The starting design is a 63-residue minibinder that lays three β-strands against a largely helical surface of its target, an Activator of Hsp90 ATPase homologue 1/2-like C-terminal domain-containing protein from Dyadobacter.

Target sequence: MARKLVQKSISINASAERIWRVITEAQYNVVWLAALGRRKIAQTDWQEGSKAVFVDDAQTGLITRIRVARPFEKIRMQNVGMITNGVEDYESDDAKESREFFEQYLLTPEDGSVRMRVEVTVEDDFCNEVSACWANALEVIKELAESQAPDGMC

Starting design: MEYYRLKIFVTELDDGSYNLNFIFLRIDGGTRTLVAPGPANGVKNLEEFEEALREFLEEVERR

Predicted complex (target, then binder):
């Protein structure tokens, strides 16, 4: 099965620390994950070496391992399995095939702003759809990051 | 001078339903404050859209 790499980026007028909070804090990530479709909830502590599980309302989705986590700079996740109705699967042919896929977020300073780049491996048939979804998700992340948190949050 | 802006981001799902992101901002002087982000997932038709928007605005009023 052919694989493609989706690469999208956006310039965000906010600190890398603010963007990192938008990526990792549930109050923010439930919003931009909705732009990606089936990923509604991220279950992880966002630490290097930890599991990160991305599920829909049916507890169905993707299991990843965080291979790199450099705060305010980089997150790289390798797919390691899938979860279906709350049941984790690491050993099926589909789960083993998923291990060839990764997802990476990069934050790079640019003269007063920060560029967020997303790199995602996908099956060739889904490249255009995933690219469009990530373009939309990046716009949502930008809006959240460039806004101050509501009064009384945190 | 203070005013508000509502942005709605829409993603179509493979079953023909939609995920909505309501992003409600208060703008004061150049400061942008997020009043409430609020996803509504799996919206199937106009009636469900109207309901999601109403629930979102009621939640905004409670804050």
């Amino acid at each position: 099965m052919a694989r493609k790499l989706v690469q999208k980026s956006i310039s965000i007028n906010a600190s890398a620390e603010r963007i990192w909070r938008v990526i990792t804090e549930a109050q923010y990530n439930v919003v931009w994950l909705a732009a990606l479709g089936r990923r509604k909830i991220a279950q992880t502590d966002w630490q290097e070496g930890s599991k990160a599980v991305f599920v829909d309302d049916a507890q169905t989705g993707l299991i990843t391992r965080i291979r790199v986590a450099r705060p305010f700079e980089k997150i790289r996740m390798q797919n390691v399995g899938m979860i279906t109705n709350g049941v984790e699967d690491y050993e099926s042919d589909d789960a083993k095939e998923s291990r060839e896929f990764f997802e990476q977020y990069l934050l790079t300073p640019e003269d007063g702003s920060v560029r967020m780049r997303v790199e995602v491996t996908v099956e060739d048939d889904f490249c255009n759809e995933v690219s469009a979804c990530w373009a939309n998700a990046l716009e949502v992340i930008k809006e959240l990051a460039e806004s101050q948190a509501p009064d009384g949050m945190c | 001078m203070e005013y508000y802006r509502l942005k709605i981001f829409v993603t179509e799902l493979d079953d023909g339903s939609y995920n909505l992101n309501f992003i409600f901002l208060r703008i004061d002087g150049g400061t942008r404050t997020l009043v409430a982000p609020g996803p509504a997932n799996g919206v199937k038709n106009l009636e469900e859209f109207e309901e999601a928007l109403r629930e979102f605005l009621e939640e905004v009023e409670r804050r």

The binder's first strand runs from K7, beside target E143, past F9 and T11 to L13, beside target G37. In the second strand, N19 and N21 hydrogen-bond to the target backbone around V31 and A34. The third strand reaches target Q148 through R32 and L34, and target K40 through N41.

All structures here, and all verdicts on whether binding rises, falls or holds, come from computation rather than measurement. Each variant is built on the running best, initially the starting design, and compared with it.

## Variant 1: L34R

Binder L34 packs against target L144 and P150, and its backbone hydrogen-bonds to that of Q148. With arginine here, predicted binding is greatly reduced, and no reliable pose emerges. A long, charged side chain probably makes a poor partner for this nonpolar patch.

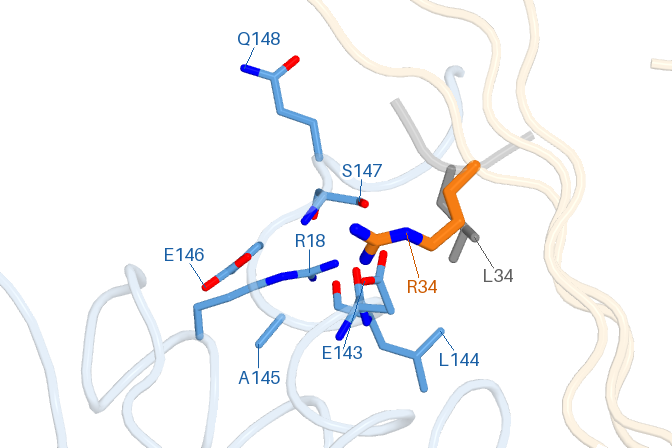
L34R, overlaid on the earlier pose near target L144 and Q148, with the old side chain gray, the new one orange and target residues blue. Each close-up shows one of several predicted models, with close polar atoms joined by dashes; the discussion ignores those that don't recur across predictions.

## Variant 2: T11R

Binder T11 rests on target A35 and hydrogen-bonds to its backbone and to N136. The arginine variant is a far poorer predicted binder. Its placement is uncertain, but arginine is plausibly too long to reproduce threonine's close-range hydrogen bonds.

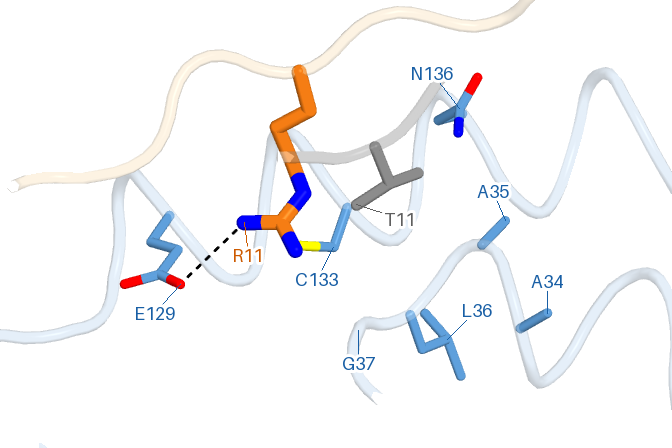
T11R beside target A35, C133 and N136.

## Variant 3: L34N

This time asparagine replaces the binder leucine that lies on target L144 and P150. Computed binding goes down, and the complex cannot be modelled with confidence. Since a small polar residue and a large charged one both fall short, leucine's hydrophobic surface is probably what counts.

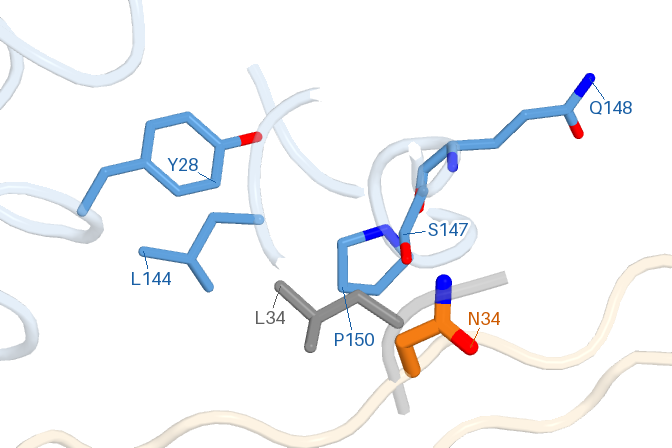
L34N, overlaid on the earlier pose near target L144, Q148 and P150.

## Variant 4: N41E

Binder N41, in the third strand, touches target K40. Glutamate leaves predicted binding essentially unchanged. It forms a salt bridge with K40, while binder P39 gains contact with target A34 and binder L34 loses P150. Exposed charge pairs often gain little because both partners are already well hydrated, which may apply here. N41 stays.

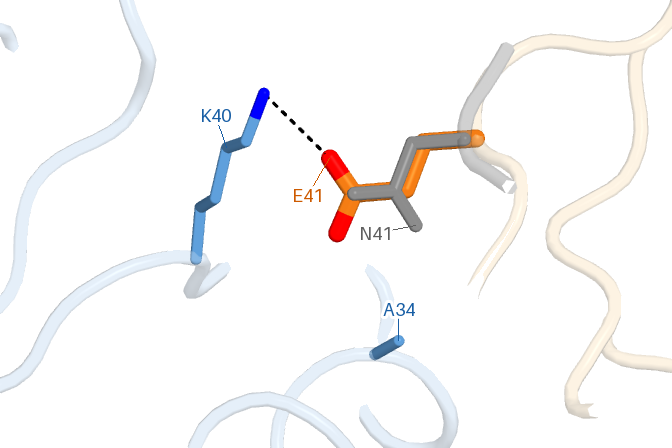
N41E with target A34 and K40.

## Variant 5: R32M

Binder R32 forms salt bridges with target E143 and E146 and pairs backbone to backbone with Q148. With methionine, the modelled interaction gets much weaker and no dependable pose is found. Methionine is long and flexible but neutral, which suggests that the charge matters.

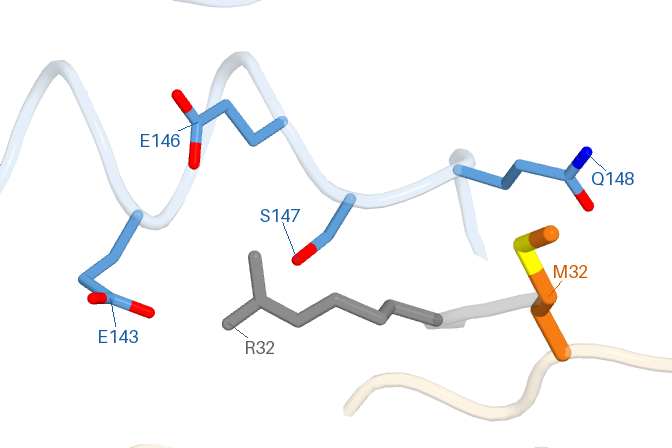
R32M, overlaid on the earlier pose near target E143, E146 and Q148.

## Variant 6: N21Y

Binder N21, in the second strand, lies against target V31 and hydrogen-bonds to its backbone. Predicted affinity is lower with tyrosine. The pose is too uncertain to read contacts from, though the ring may be too bulky to fit between the strand and the target helices.

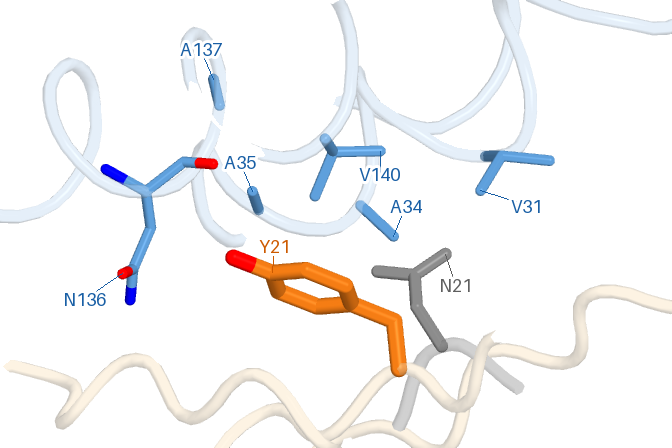
N21Y among target V31, A34, A35 and V140.

## Variant 7: R32Y/T33Q

These replacements affect binder R32, the partner of target E143 and E146, and T33, which only grazes target Q148, A149 and P150. The result is a poorer predicted binder with no well-defined pose. Losing the salt bridges is a plausible cause, but this variant alone cannot separate the two replacements.

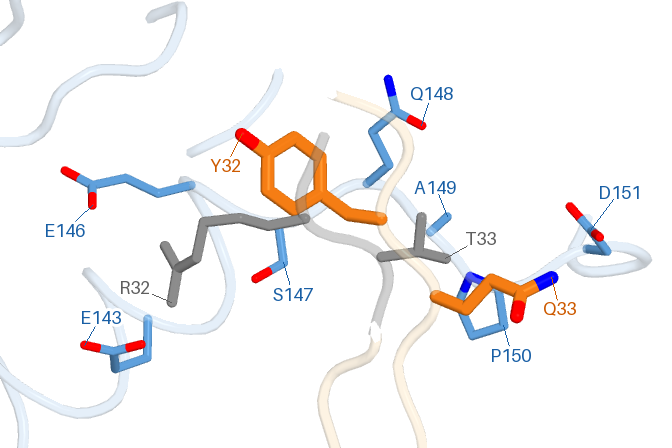
R32Y/T33Q, overlaid on the earlier pose near target E143, E146, Q148 and P150.

## Variant 8: R32T

Threonine, a residue well suited to β-strands, replaces the binder arginine that reaches target E143 and E146. Computed binding goes down sharply, and the binder's position is unresolved. Short and uncharged, threonine cannot form those salt bridges, and suiting the strand apparently does not compensate.

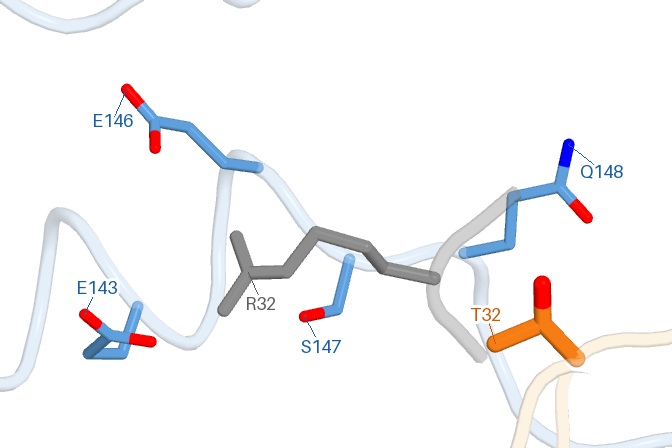
R32T, overlaid on the earlier pose near target E143, E146 and Q148.

## Variant 9: R32Y

Tyrosine now replaces binder R32, beside the same target glutamates, with T33 left alone. Predicted affinity is much lower, again without a trustworthy pose. R32Y is therefore enough to cause a loss without T33Q. Three quite different neutral side chains have fared badly here, pointing to a need for positive charge.

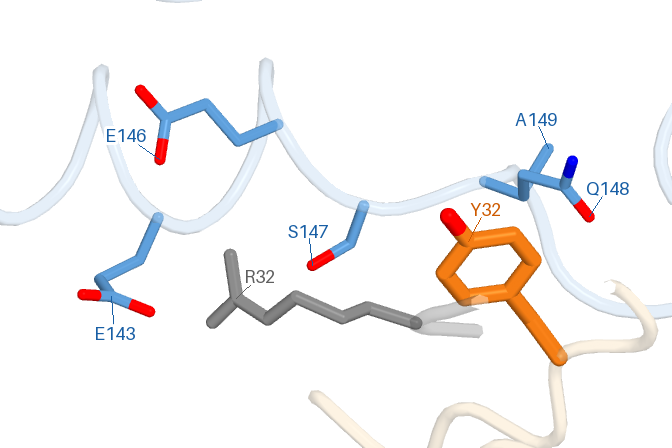
R32Y, overlaid on the earlier pose near target E143, E146 and S147.

## Variant 10: M1H/N21V

Binder M1 has no lasting contact with the target, whereas N21 packs on target V31 and hydrogen-bonds to its backbone. Predicted binding is improved, and this variant becomes the running best.

H1 also makes no steady contact. V21 gives up the hydrogen bond and packs on target A34, A35 and V140. Meanwhile binder T11 moves from target A35 to A132 and C133, and L13 from G37 to E129. A compact hydrophobic residue plausibly suits this nonpolar spot better than asparagine or bulky tyrosine, but neither replacement is tested alone, so the gain belongs to the pair.

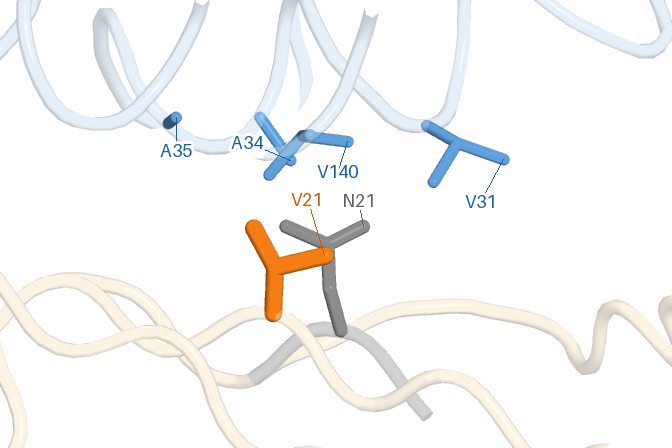
N21V among target V31, A34, A35 and V140.

## Variant 11: F9E

Binder F9 spreads its ring over target E139, V140 and E143. With glutamate, the modelled interaction becomes far weaker. E9 keeps only the contact with V140. Binder I23 shifts from target L144 to V140, and N19 loses a hydrogen bond to the backbone of target A35. The likely cost is twofold: the ring's packing is gone, and a negative charge sits beside the target's glutamates.

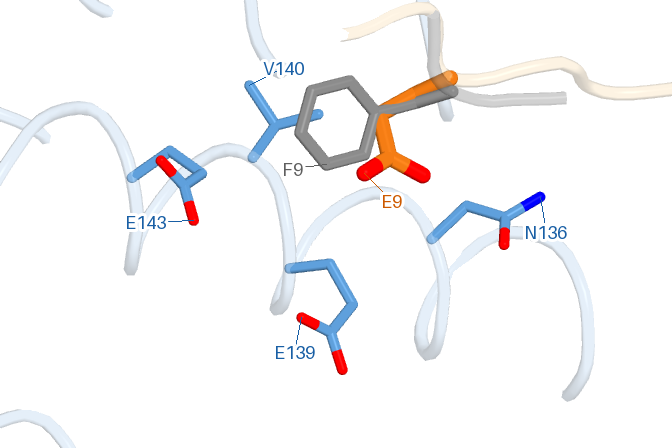
F9E facing target E139, V140 and E143.

## Variant 12: R63W

R63, the binder's last residue, has no regular contact with the target. Predicted affinity is about the same with tryptophan. W63 does not engage the target either, so its large ring presumably has nothing to contribute. R63 is kept.

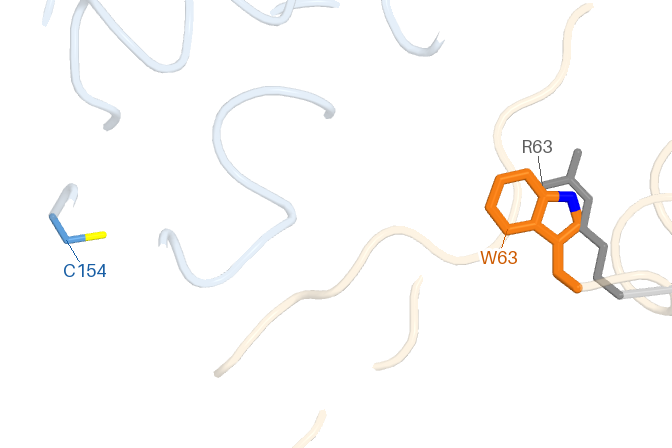
R63W with target C154.

## Variant 13: T11I

In the running best, binder T11 packs on target A132 and C133 and hydrogen-bonds to N136. Isoleucine greatly reduces predicted binding, and the pose shifts.

I11 touches target A35 but has no hydroxyl to offer N136. Binder K7 and F9 lose their packing on target E143, although F9 gains N136, L13 returns to G37 and D14 pairs with R38. Isoleucine keeps threonine's branched shape, so this result, taken with T11R, suggests that both small size and the hydroxyl are useful here.

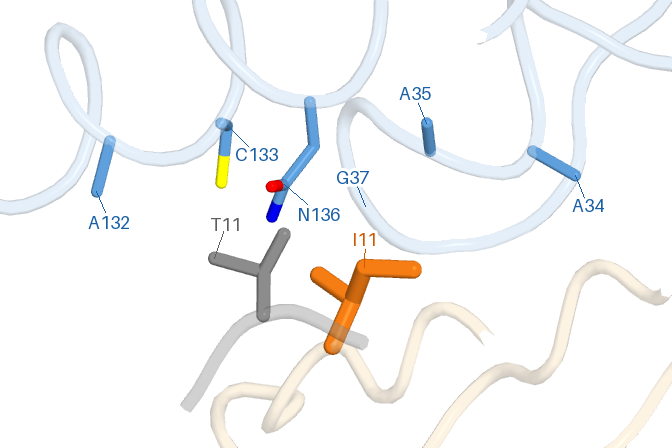
T11I near target A35, C133 and N136.

## Variant 14: N41Y

Binder N41 now lies against target G37 and R38, hydrogen-bonding to the G37 backbone. The tyrosine variant is a far better predicted binder and takes over as the running best.

Y41 packs on target A34 and K40. In the binder's first strand, V10 gains a backbone hydrogen bond to target N136, and T11 returns to A35, leaving A132 and C133. The ring probably covers the alanine and the hydrocarbon part of the lysine, providing packing that the salt bridge of N41E did not.

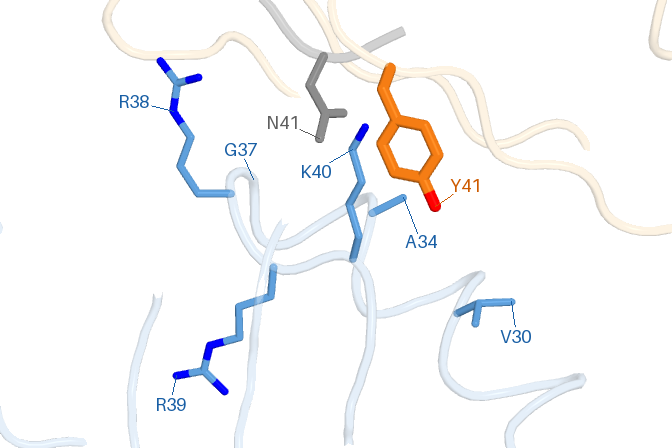
N41Y near target A34, G37, R38 and K40.

## Variant 15: P37A

Binder P37, in the third strand, touches target V31. Computed binding goes up with alanine, and the replacement joins the running best. Binder A37 touches the same valine, so the contacts do not explain the gain. Alanine may let the strand sit more comfortably, since proline restricts the backbone and lacks an amide hydrogen.

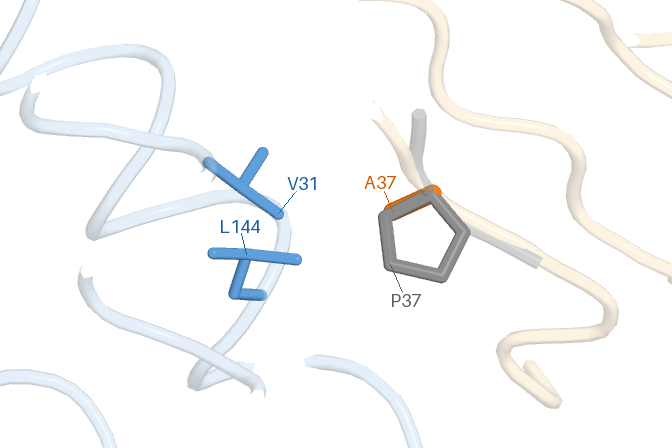
P37A with target V31 and L144.

## Variant 16: V21I

Binder V21 now sits against target V31 and V140. Lengthening it to isoleucine leaves the modelled interaction about as strong as before. I21 keeps those contacts and also reaches target A34 and A35. The site seems to have room for an extra carbon without rewarding it, and V21 is retained.

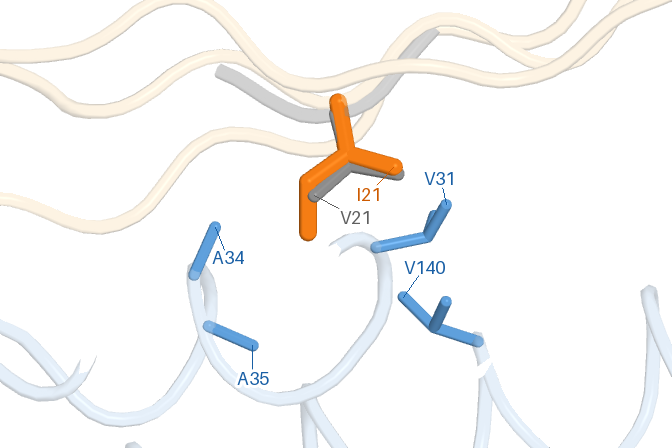
V21I among target V31, A34, A35 and V140.

## Variant 17: V10Q

Binder V10 hydrogen-bonds to target N136 through its backbone. With glutamine, predicted binding is effectively unchanged. Q10 makes the same bond, which probably explains why the side chain matters little. The running best keeps V10.

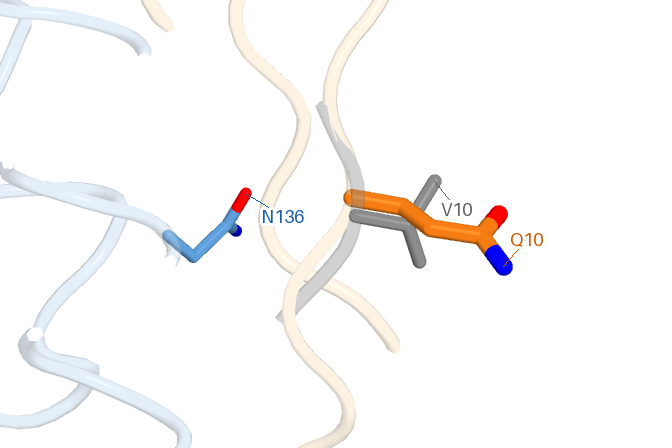
V10Q beside target N136.

## Variant 18: F9K/R32Y

Binder F9 covers target N136, E139, V140 and E143. Binder R32 forms a salt bridge with E143, packs on S147 and pairs with the Q148 backbone. With both replaced, predicted affinity is lower.

K9 forms a salt bridge with target E139 and still touches V140, but loses the ring's other contacts. Y32 keeps S147 and Q148 without the bridge to E143, and binder I23 loses target L144. The new charge pair apparently cannot offset these losses. R32Y was unfavorable alone in the starting design, so the effect of F9K itself remains unclear.

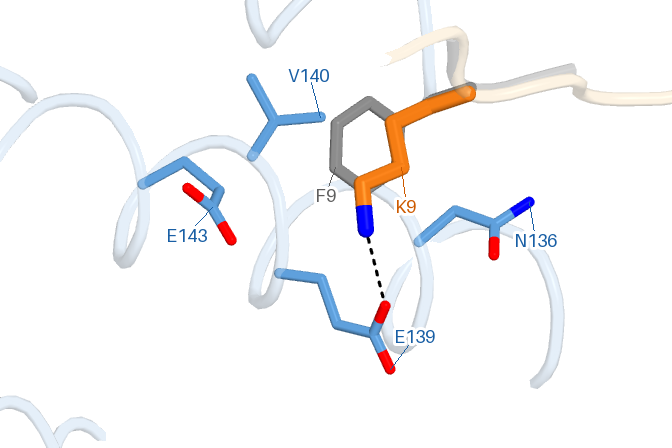
F9K facing target N136, E139, V140 and E143.

## The final design

The best design overall carries M1H/N21V/P37A/N41Y. It is a far better predicted binder than the starting design, and its interface is modelled with confidence.

Final design: HEYYRLKIFVTELDDGSYNLVFIFLRIDGGTRTLVAAGPAYGVKNLEEFEEALREFLEEVERR

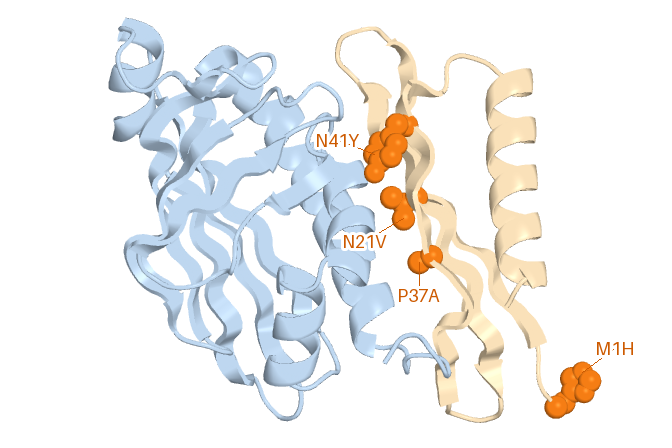
The final complex, with the target pale blue, the binder pale orange and the side chains that differ from the start as orange spheres.

Along the target's acidic helix, the predictions favor arginine at binder position 32, which pairs with target E143 as binder K7 does, and phenylalanine at position 9, lying over E139, V140 and E143. They favor a hydrophobic leucine at binder position 34, against target L144, and a small hydrogen-bonding threonine at position 11, between target A35 and N136.

Around target V31 and A34, the predictions favor nonpolar packing of suitable size: valine or isoleucine at binder position 21 (valine having arrived together with M1H), alanine over proline at 37, and tyrosine at 41, reaching target K40. Binder positions 10 and 63 are indifferent to the replacements tried.

The choices to avoid, by these predictions, are a neutral residue at binder position 32, negative charge at 9, a polar or charged side chain at 34, a larger residue lacking threonine's hydroxyl at 11, and a bulky ring at 21.